# Designing a nanobody against an Acinetobacter antirestriction protein

The starting nanobody covers a largely hydrophobic, helical surface on an antirestriction protein from Acinetobacter, edged by histidines and acidic side chains. All structures here are computed, and each reported effect rests on a model's assessment of the interface rather than on a measurement.

Target sequence: MSFNFPTTDELNEQGFDKQFLSALTHVKKHMDEDSNTPIHFGAFIYFWERYLFAHADRLSENYKGGSWTLENGFWCLDSNDQFDVHTGYGAKYTVNAMEFSIIVNLFALSHMAITTYQQKGNEFINMLSVNFSDYIKLLLDRSLEKLNTEAIYMVTD

Starting nanobody: EVQLVESGGGLVQAGGSLGLSCSASGLEFEFSAMGWYRQAPGKQREFVARIYGRLLTTYADTVKGRFTISRDNAKNTVYLQMNSLKPEDTAVYYCSSADDDNNRYWGQGTLVTVSS

Predicted starting complex, target first:
């Protein structure tokens, strides 16, 4: 899968937070040792991982764990499996691992954003949660490969 | 007070394996970025590996595929598993962390010697 990644200038013009833009560079492989870590990035990653796995376990009975990597700006499950996921009304969609990964990330980030909303001391985690969620949605709109975006939006609604 | 204490260094033959540990205190460990650096005699300290949370890891190109960083938040401990060791891996290995103000902390180091 290859995404049409926006440039830093495009993200800036779309109103993404400057601390988010810095955080996004830290998810790239081979980060420079001298790069500054954004304030609270470690805590953000800690919570993202916890919520990610909780939602992965909840959303599909045939998910049995696996290897996740953070290289596209969100956690991606390395799998060739298909996953059954359900809407709130019980309708079933069968999605591939990338579609499943996007669904799980959107639930995790939404949960983190709700949990941190207007909480003293959690403003940066809230901002990162919202900005990473918006970033995933931007990638979906710009995708070079066909994704089942109907399934993604119907399940995350 | 932040304290980082490395252990597990020693002498090992090329091709062998060695596991390093770093015990941390005086910080919010699970929220901290933890890392390993090394310094060979007469050389500048260089980055080896870093971990955010449990799964977001980064490695220097010279160690990728051979070294694995991990952590145990219940024990406030970060680990470096070193496999397929080479004589050029000989160095003092340092545990490092950064706080919310980007202050960086270092341990005293543990010596790893890889013989041919």
């Amino acid at each position: 899968m290859s995404f049409n990644f926006p440039t830093t200038d495009e993200l800036n013009e779309q109103g993404f937070d400057k601390q988010f833009l810095s955080a996004l560079t830290h998810v790239k492989k081979h980060m420079d040792e001298d790069s500054n870590t954004p304030i609270h990035f470690g805590a953000f990653i800690y919570f993202w991982e916890r919520y990610l796995f909780a939602h992965a376990d909840r959303l599909s009975e045939n998910y049995k764990g696996g290897s996740w990597t953070l290289e596209n700006g969100f956690w991606c499950l390395d799998s060739n499996d298909q996953f059954d996921v359900h809407t709130g009304y019980g309708a079933k969609y069968t999605v591939n691992a990338m579609e499943f990964s996007i669904i799980v990330n959107l639930f995790a980030l939404s949960h983190m954003a709700i949990t941190t909303y207007q909480q003293k001391g959690n403003e940066f985690i809230n901002m990162l949660s919202v900005n990473f969620s918006d970033y995933i949605k931007l990638l979906l709109d710009r995708s070079l490969e066909k994704l089942n975006t109907e399934a993604i939006y119907m399940v995350t609604d | 007070e932040v304290q980082l204490v490395e252990s597990g260094g020693g002498l090992v033959q090329a091709g062998g394996s060695l596991g390093l540990s770093c015990s941390a205190s005086g910080l919010e460990f699970e929220f901290s970025a933890m890392g390993w650096y090394r310094q060979a005699p007469g050389k500048q300290r260089e980055f080896v590996a870093r971990i955010y949370g449990r799964l977001l890891t980064t490695y220097a190109d010279t160690v990728k595929g051979r070294f694995t960083i991990s952590r145990d938040n219940a024990k406030n401990t970060v680990y470096l598993q070193m496999n397929s060791l080479k004589p050029e891996d000989t160095a003092v290995y340092y545990c490092s962390s950064a706080d919310d103000d980007n202050n960086r902390y270092w341990g005293q180091g543990t010596l790893v010697t890889v013989s041919s």

Numbering is sequential along each chain, not by an antibody scheme, and all substitutions are in the binder. In CDR1, binder F31 rests against target A43, Y46 and F47. In CDR2, binder Y52, L55 and L56 cover target F41, I45, F53, L70 and W75, while the neighbouring backbone hydrogen-bonds to target E49. The starting design is the first running best.

1. R50D, in CDR2, gives a large predicted loss. The arginine has no consistent partner on the target, yet with aspartate the model cannot place the binder reliably. Reversing the charge near target E33 may be unfavorable, though the contacts do not show this.

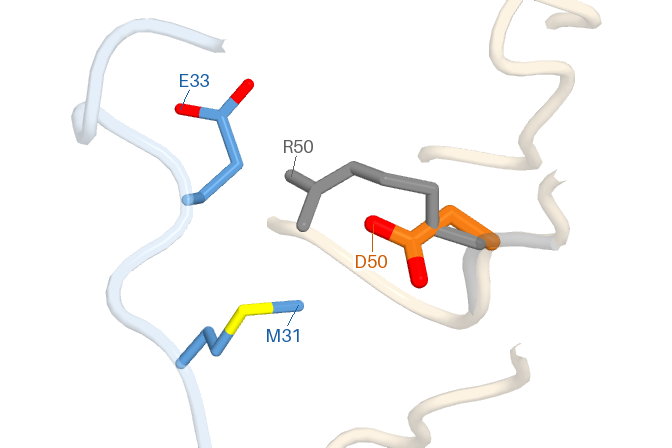
R50D laid onto the earlier pose near target M31 and E33, with the old side chain gray, the new one orange and target residues blue. In every panel, a dashed line is a polar contact in that particular model; some don't hold up in repeat predictions, and the text doesn't count them.

2. With R50G, predicted affinity is again much lower, and the binding mode is uncertain. Glycine adds no negative charge, so repulsion cannot explain both results. A long, positive side chain may matter here, either for attraction or for supporting the loop.

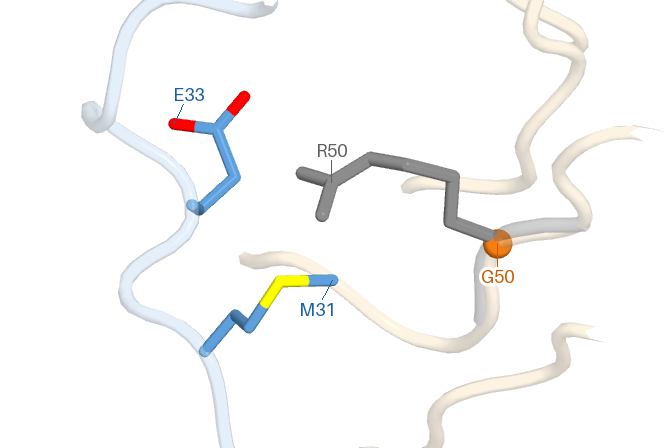
R50G laid onto the earlier pose near target M31 and E33.

3. Y52W, L55I and CDR3's R104Y together bring a large predicted loss, with no dependable placement. Binder Y52 lay against target F41 and I45, and L55 against target E49, F53 and W75, while R104 had no regular contact. A bigger ring or an earlier branch could spoil those fits.

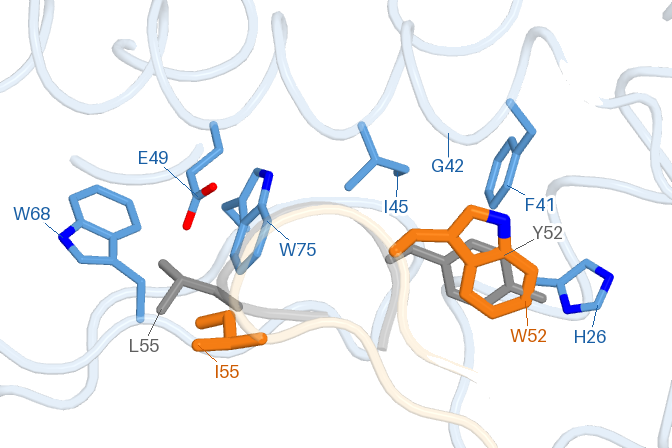
Y52W and L55I with target F41, I45, E49 and W75.

4. Predicted affinity is far lower for the CDR2 mutant Y52R, G53R and L56A, which finds no convincing position. It puts positive charges beside target I45 and trims the leucine that covered target I45 and L70. Both changes plausibly suit a nonpolar patch poorly.

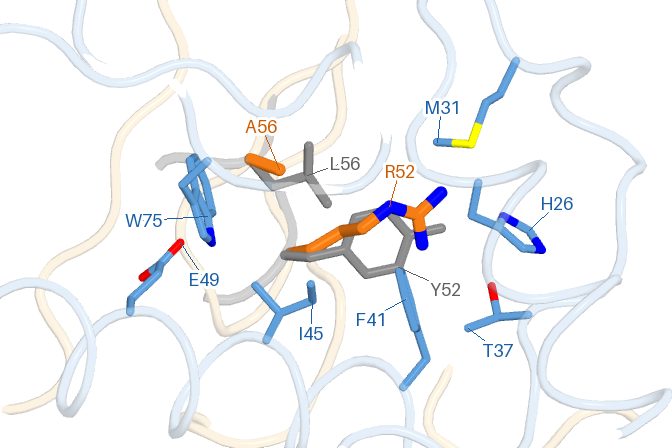
Y52R and L56A laid onto the earlier pose near target F41, I45 and W75.

5. Combining F31Y, G53I and D100S produces another large predicted loss and an unresolved complex. The mutant adds a hydroxyl to the ring beside target A43, Y46 and F47, adds bulk where glycine skimmed target I45, Y46 and E49, and shortens the CDR3 residue touching target H40. Their effects cannot be separated.

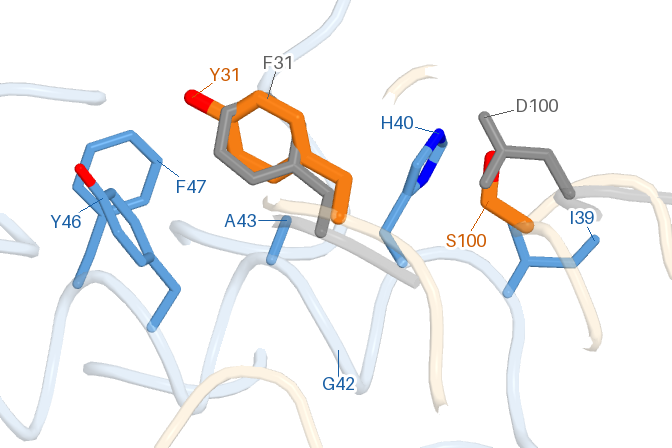
F31Y and D100S laid onto the earlier pose near target H40, A43, Y46 and F47.

6. T58K, in CDR2, yields a predicted gain and becomes the running best. Threonine only brushed target H30 and M31, whereas the longer lysine hydrogen-bonds to the backbone of target H26. Binder D100 also gains hydrogen bonds to the backbones of target H40 and A43, while binder F31 loses its own to A43. The benefit may come from this whole adjustment.

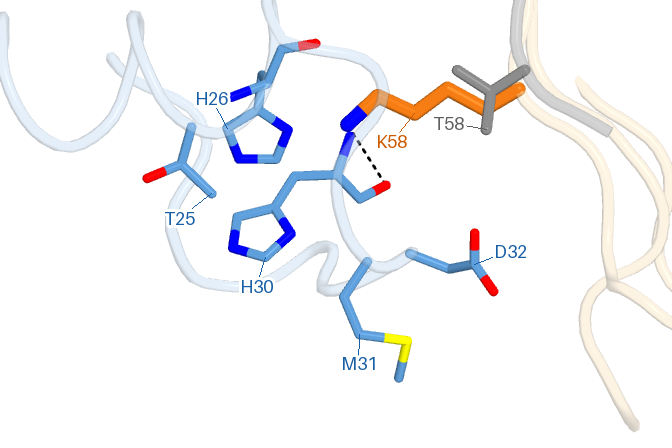
T58K with target H26, H30 and M31.

7. Predicted affinity is higher with R50K, K58G and D101F, and all three are carried forward. The binder settles differently on the target. Binder R50, which had come to engage target D32 and D34, gives way to a lysine that forms a salt bridge with target E10, hydrogen-bonds to Q14 and lies against F16. Binder G58 gives up the bond to target H26 and sits lightly by target Q14, G15 and F16.

In CDR3, binder F101 meets target F3, where the aspartate had grazed target I39 and H40. Binder Y52 and L56 now reach target F16, and framework F47 meets target Q14, although CDR3 loses hydrogen bonds to target T37, H40 and A43. The gain belongs to the combination.

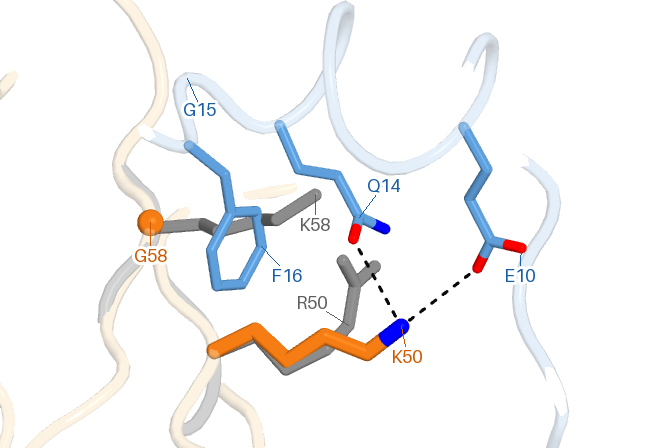
R50K and K58G, with the old binder laid onto the new pose, beside target E10, Q14, G15 and F16.

8. G53R, Y59L and A98G cause a large predicted loss, leaving the binder's position in doubt. Binder Y59 made a backbone hydrogen bond with target Q14, and A98 only just reached target N4. Arginine may be too large for the glycine's spot by target I45 and E49, but it is not tested alone.

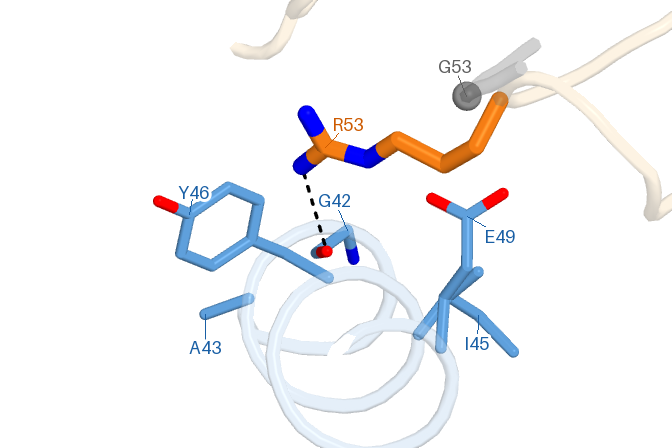
G53R with target I45, Y46 and E49.

9. For F31L, Y52W and Y59K, predicted affinity is much lower. Binder L31 keeps target A43 and Y46 but misses target F47. Binder W52 keeps target F41 and I45 but trades F16 and G42 for H26. The hydrogen bonds from binder positions 50 and 59 to target Q14 both vanish, suggesting that CDR2 has slipped off that edge of the site.

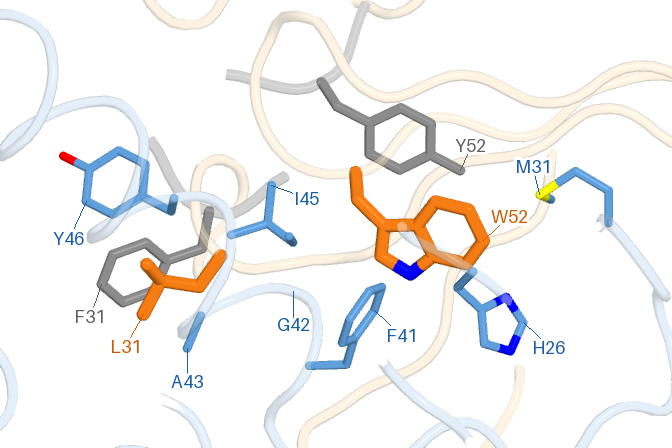
Y52W and F31L with target H26, F41, A43, I45 and Y46.

10. The mutant F31V, A98V and F101L shows a predicted loss. Valine at 31, like leucine, falls short of target F47. Binder V98 has no lasting contact, and L101 leaves target F3 for the fringe of target I39 and H40. The binder moves, regaining its earlier CDR3 hydrogen bonds, but these apparently do not make up for the bonds lost between binder K50 and target E10 and Q14.

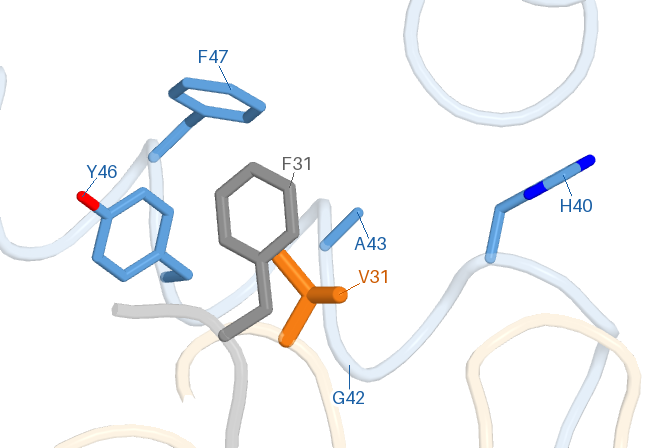
F31V with target A43, Y46 and F47.

11. E30M, R54I and F101I deliver a predicted gain, making this mutant the running best. Binder M30 lies against target Y46 as the glutamate did, but without a charge. Binder I54 preserves the backbone hydrogen bond to target E49 and adds contact with target F53. Binder I101 gives up target F3 and merely skims S2 and N4, so that aromatic pairing seems dispensable. Better nonpolar cover of the target helix is a plausible reason for the gain, though no substitution is isolated.

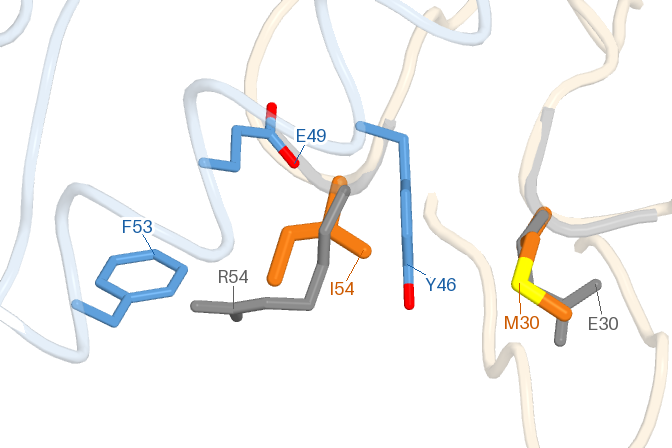
R54I and E30M with target Y46, E49 and F53.

12. F31W on its own brings a large predicted loss. Tryptophan touches the same target residues as phenylalanine, A43, Y46 and F47, but the binder is repositioned. CDR3 bonds to target T37 and H40, while binder K50 loses target E10 and Q14. The larger ring probably fits only at the expense of those more distant contacts.

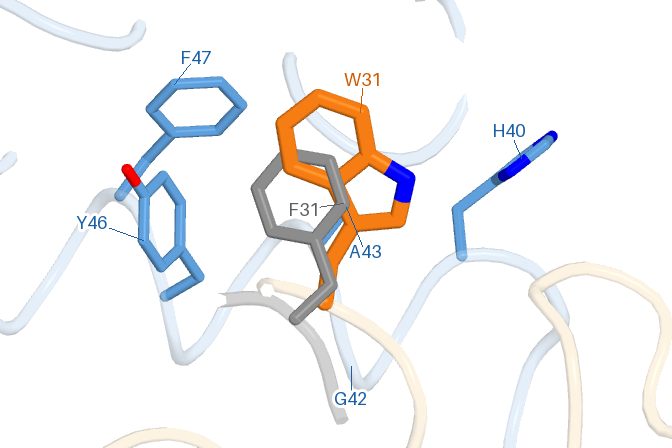
F31W with target A43, Y46 and F47.

13. Predicted affinity is far lower after I54L, G58D and I101N. Binder L54 retains the backbone bond to target E49 but loses target F53. Binder D58 hydrogen-bonds to target H30, away from the glycine's place beside target Q14, and binder N101 drifts toward target I39 and H40. In this altered arrangement, binder K50 again parts from target E10 and Q14.

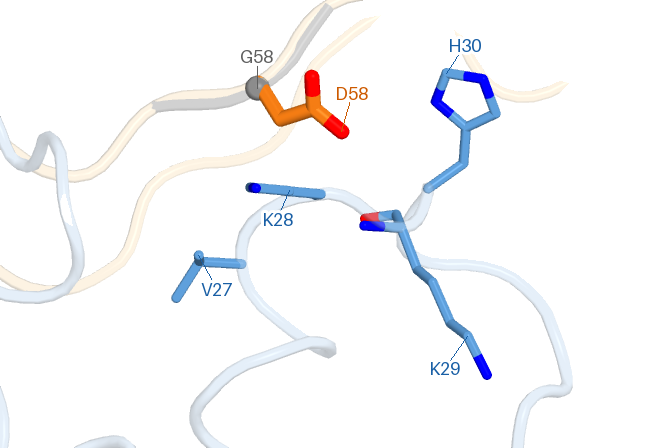
G58D, with the old binder laid onto the new pose, near target K28, K29 and H30.

14. A large predicted loss follows G53V, D99S and R104P, and no trustworthy complex emerges. The original residues made only glancing contacts: G53 with target I45 and E49, D99 with target N4, and R104 with target E10. Such contacts explain little, although valine could crowd the helix and proline could distort CDR3.

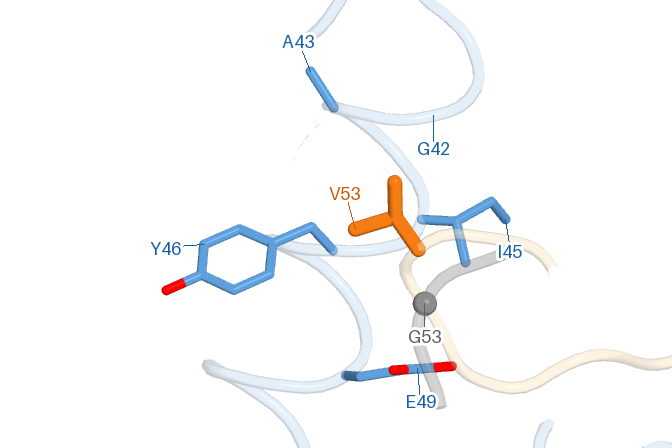
G53V laid onto the earlier pose near target I45, Y46 and E49.

15. With Y52I, L56I and Y59N, predicted affinity is much lower and the placement unreliable. Binder Y52 spanned target L11, F16, F41 and I45, and L56 nestled among target F16, F20, F41, I45 and W75. Isoleucines keep these positions nonpolar but may have the wrong shape. The substitution at 59 could also disturb its backbone bond to target Q14.

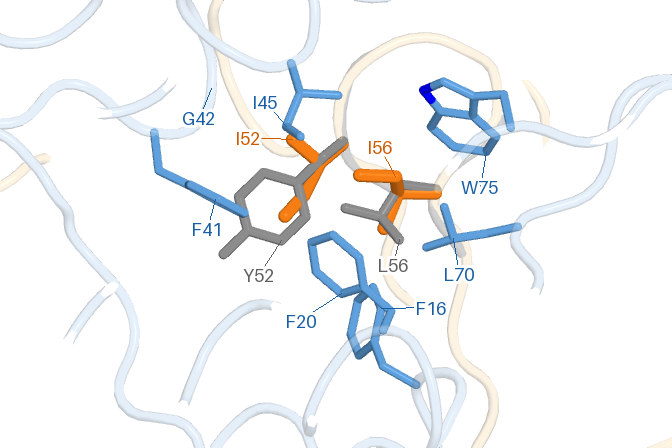
Y52I and L56I laid onto the earlier pose near target F16, F20, F41, I45 and W75.

16. Y52L alone results in a large predicted loss. Leucine keeps target F41 and I45 but exchanges L11 and F16 for M31, T37 and G42. The binder slides, and its K50 loses target E10 and Q14. Tyrosine's length and flat ring appear to tie the two sides of the site together.

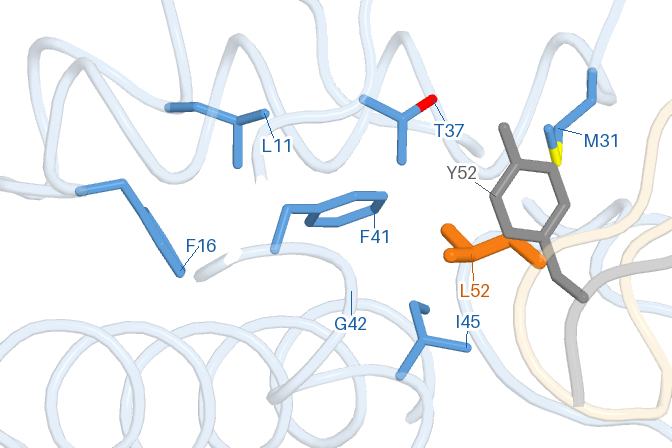
Y52L with target L11, F16, M31, T37, F41 and I45.

The overall best is mutant 11, which differs from the start by E30M, R50K, R54I, T58G and D101I. Its interface is modelled with confidence, and its predicted affinity is much higher than the starting design's.

Final nanobody: EVQLVESGGGLVQAGGSLGLSCSASGLEFMFSAMGWYRQAPGKQREFVAKIYGILLTGYADTVKGRFTISRDNAKNTVYLQMNSLKPEDTAVYYCSSADDINNRYWGQGTLVTVSS

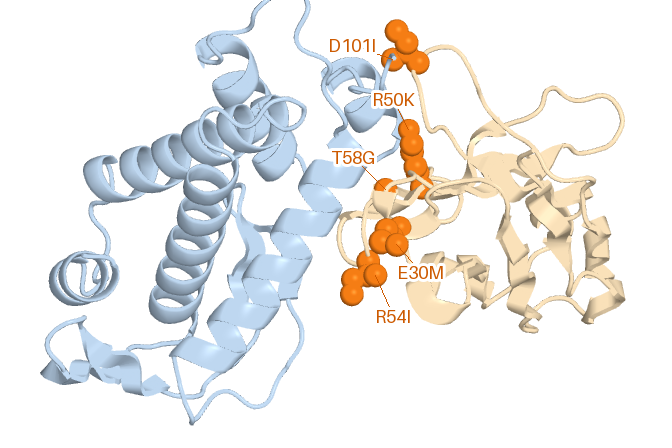
The final complex, with the target pale blue, the binder pale orange and side chains that differ from the start as orange spheres.

The predictions favor a binder that covers the target's hydrophobic patch while holding its polar edge at E10 and Q14. CDR2 carries most of this interface. It does best with tyrosine at 52 reaching from target L11 and F16 to F41 and I45, leucines at 55 and 56 against the aromatic residues around target W75, and backbone bonds from 54 and 55 to target E49. The polar edge suits a long, positive side chain at binder 50, here lysine, supported by the backbone of binder Y59. In CDR1, phenylalanine at 31 is the best-fitting side chain tried against target A43, Y46 and F47. Methionine at 30, isoleucine at 54 and glycine at 58 also belong to the favored design, though their support comes only from combined substitutions.

The predictions argue against aspartate or glycine at 50, tryptophan at 31 and leucine at 52. Every mutant that replaces binder G53 also fares poorly, always alongside other changes, so keeping it small is the cautious choice. Above all, they disfavor changes that pull binder K50 away from target E10 and Q14, even when new contacts appear elsewhere.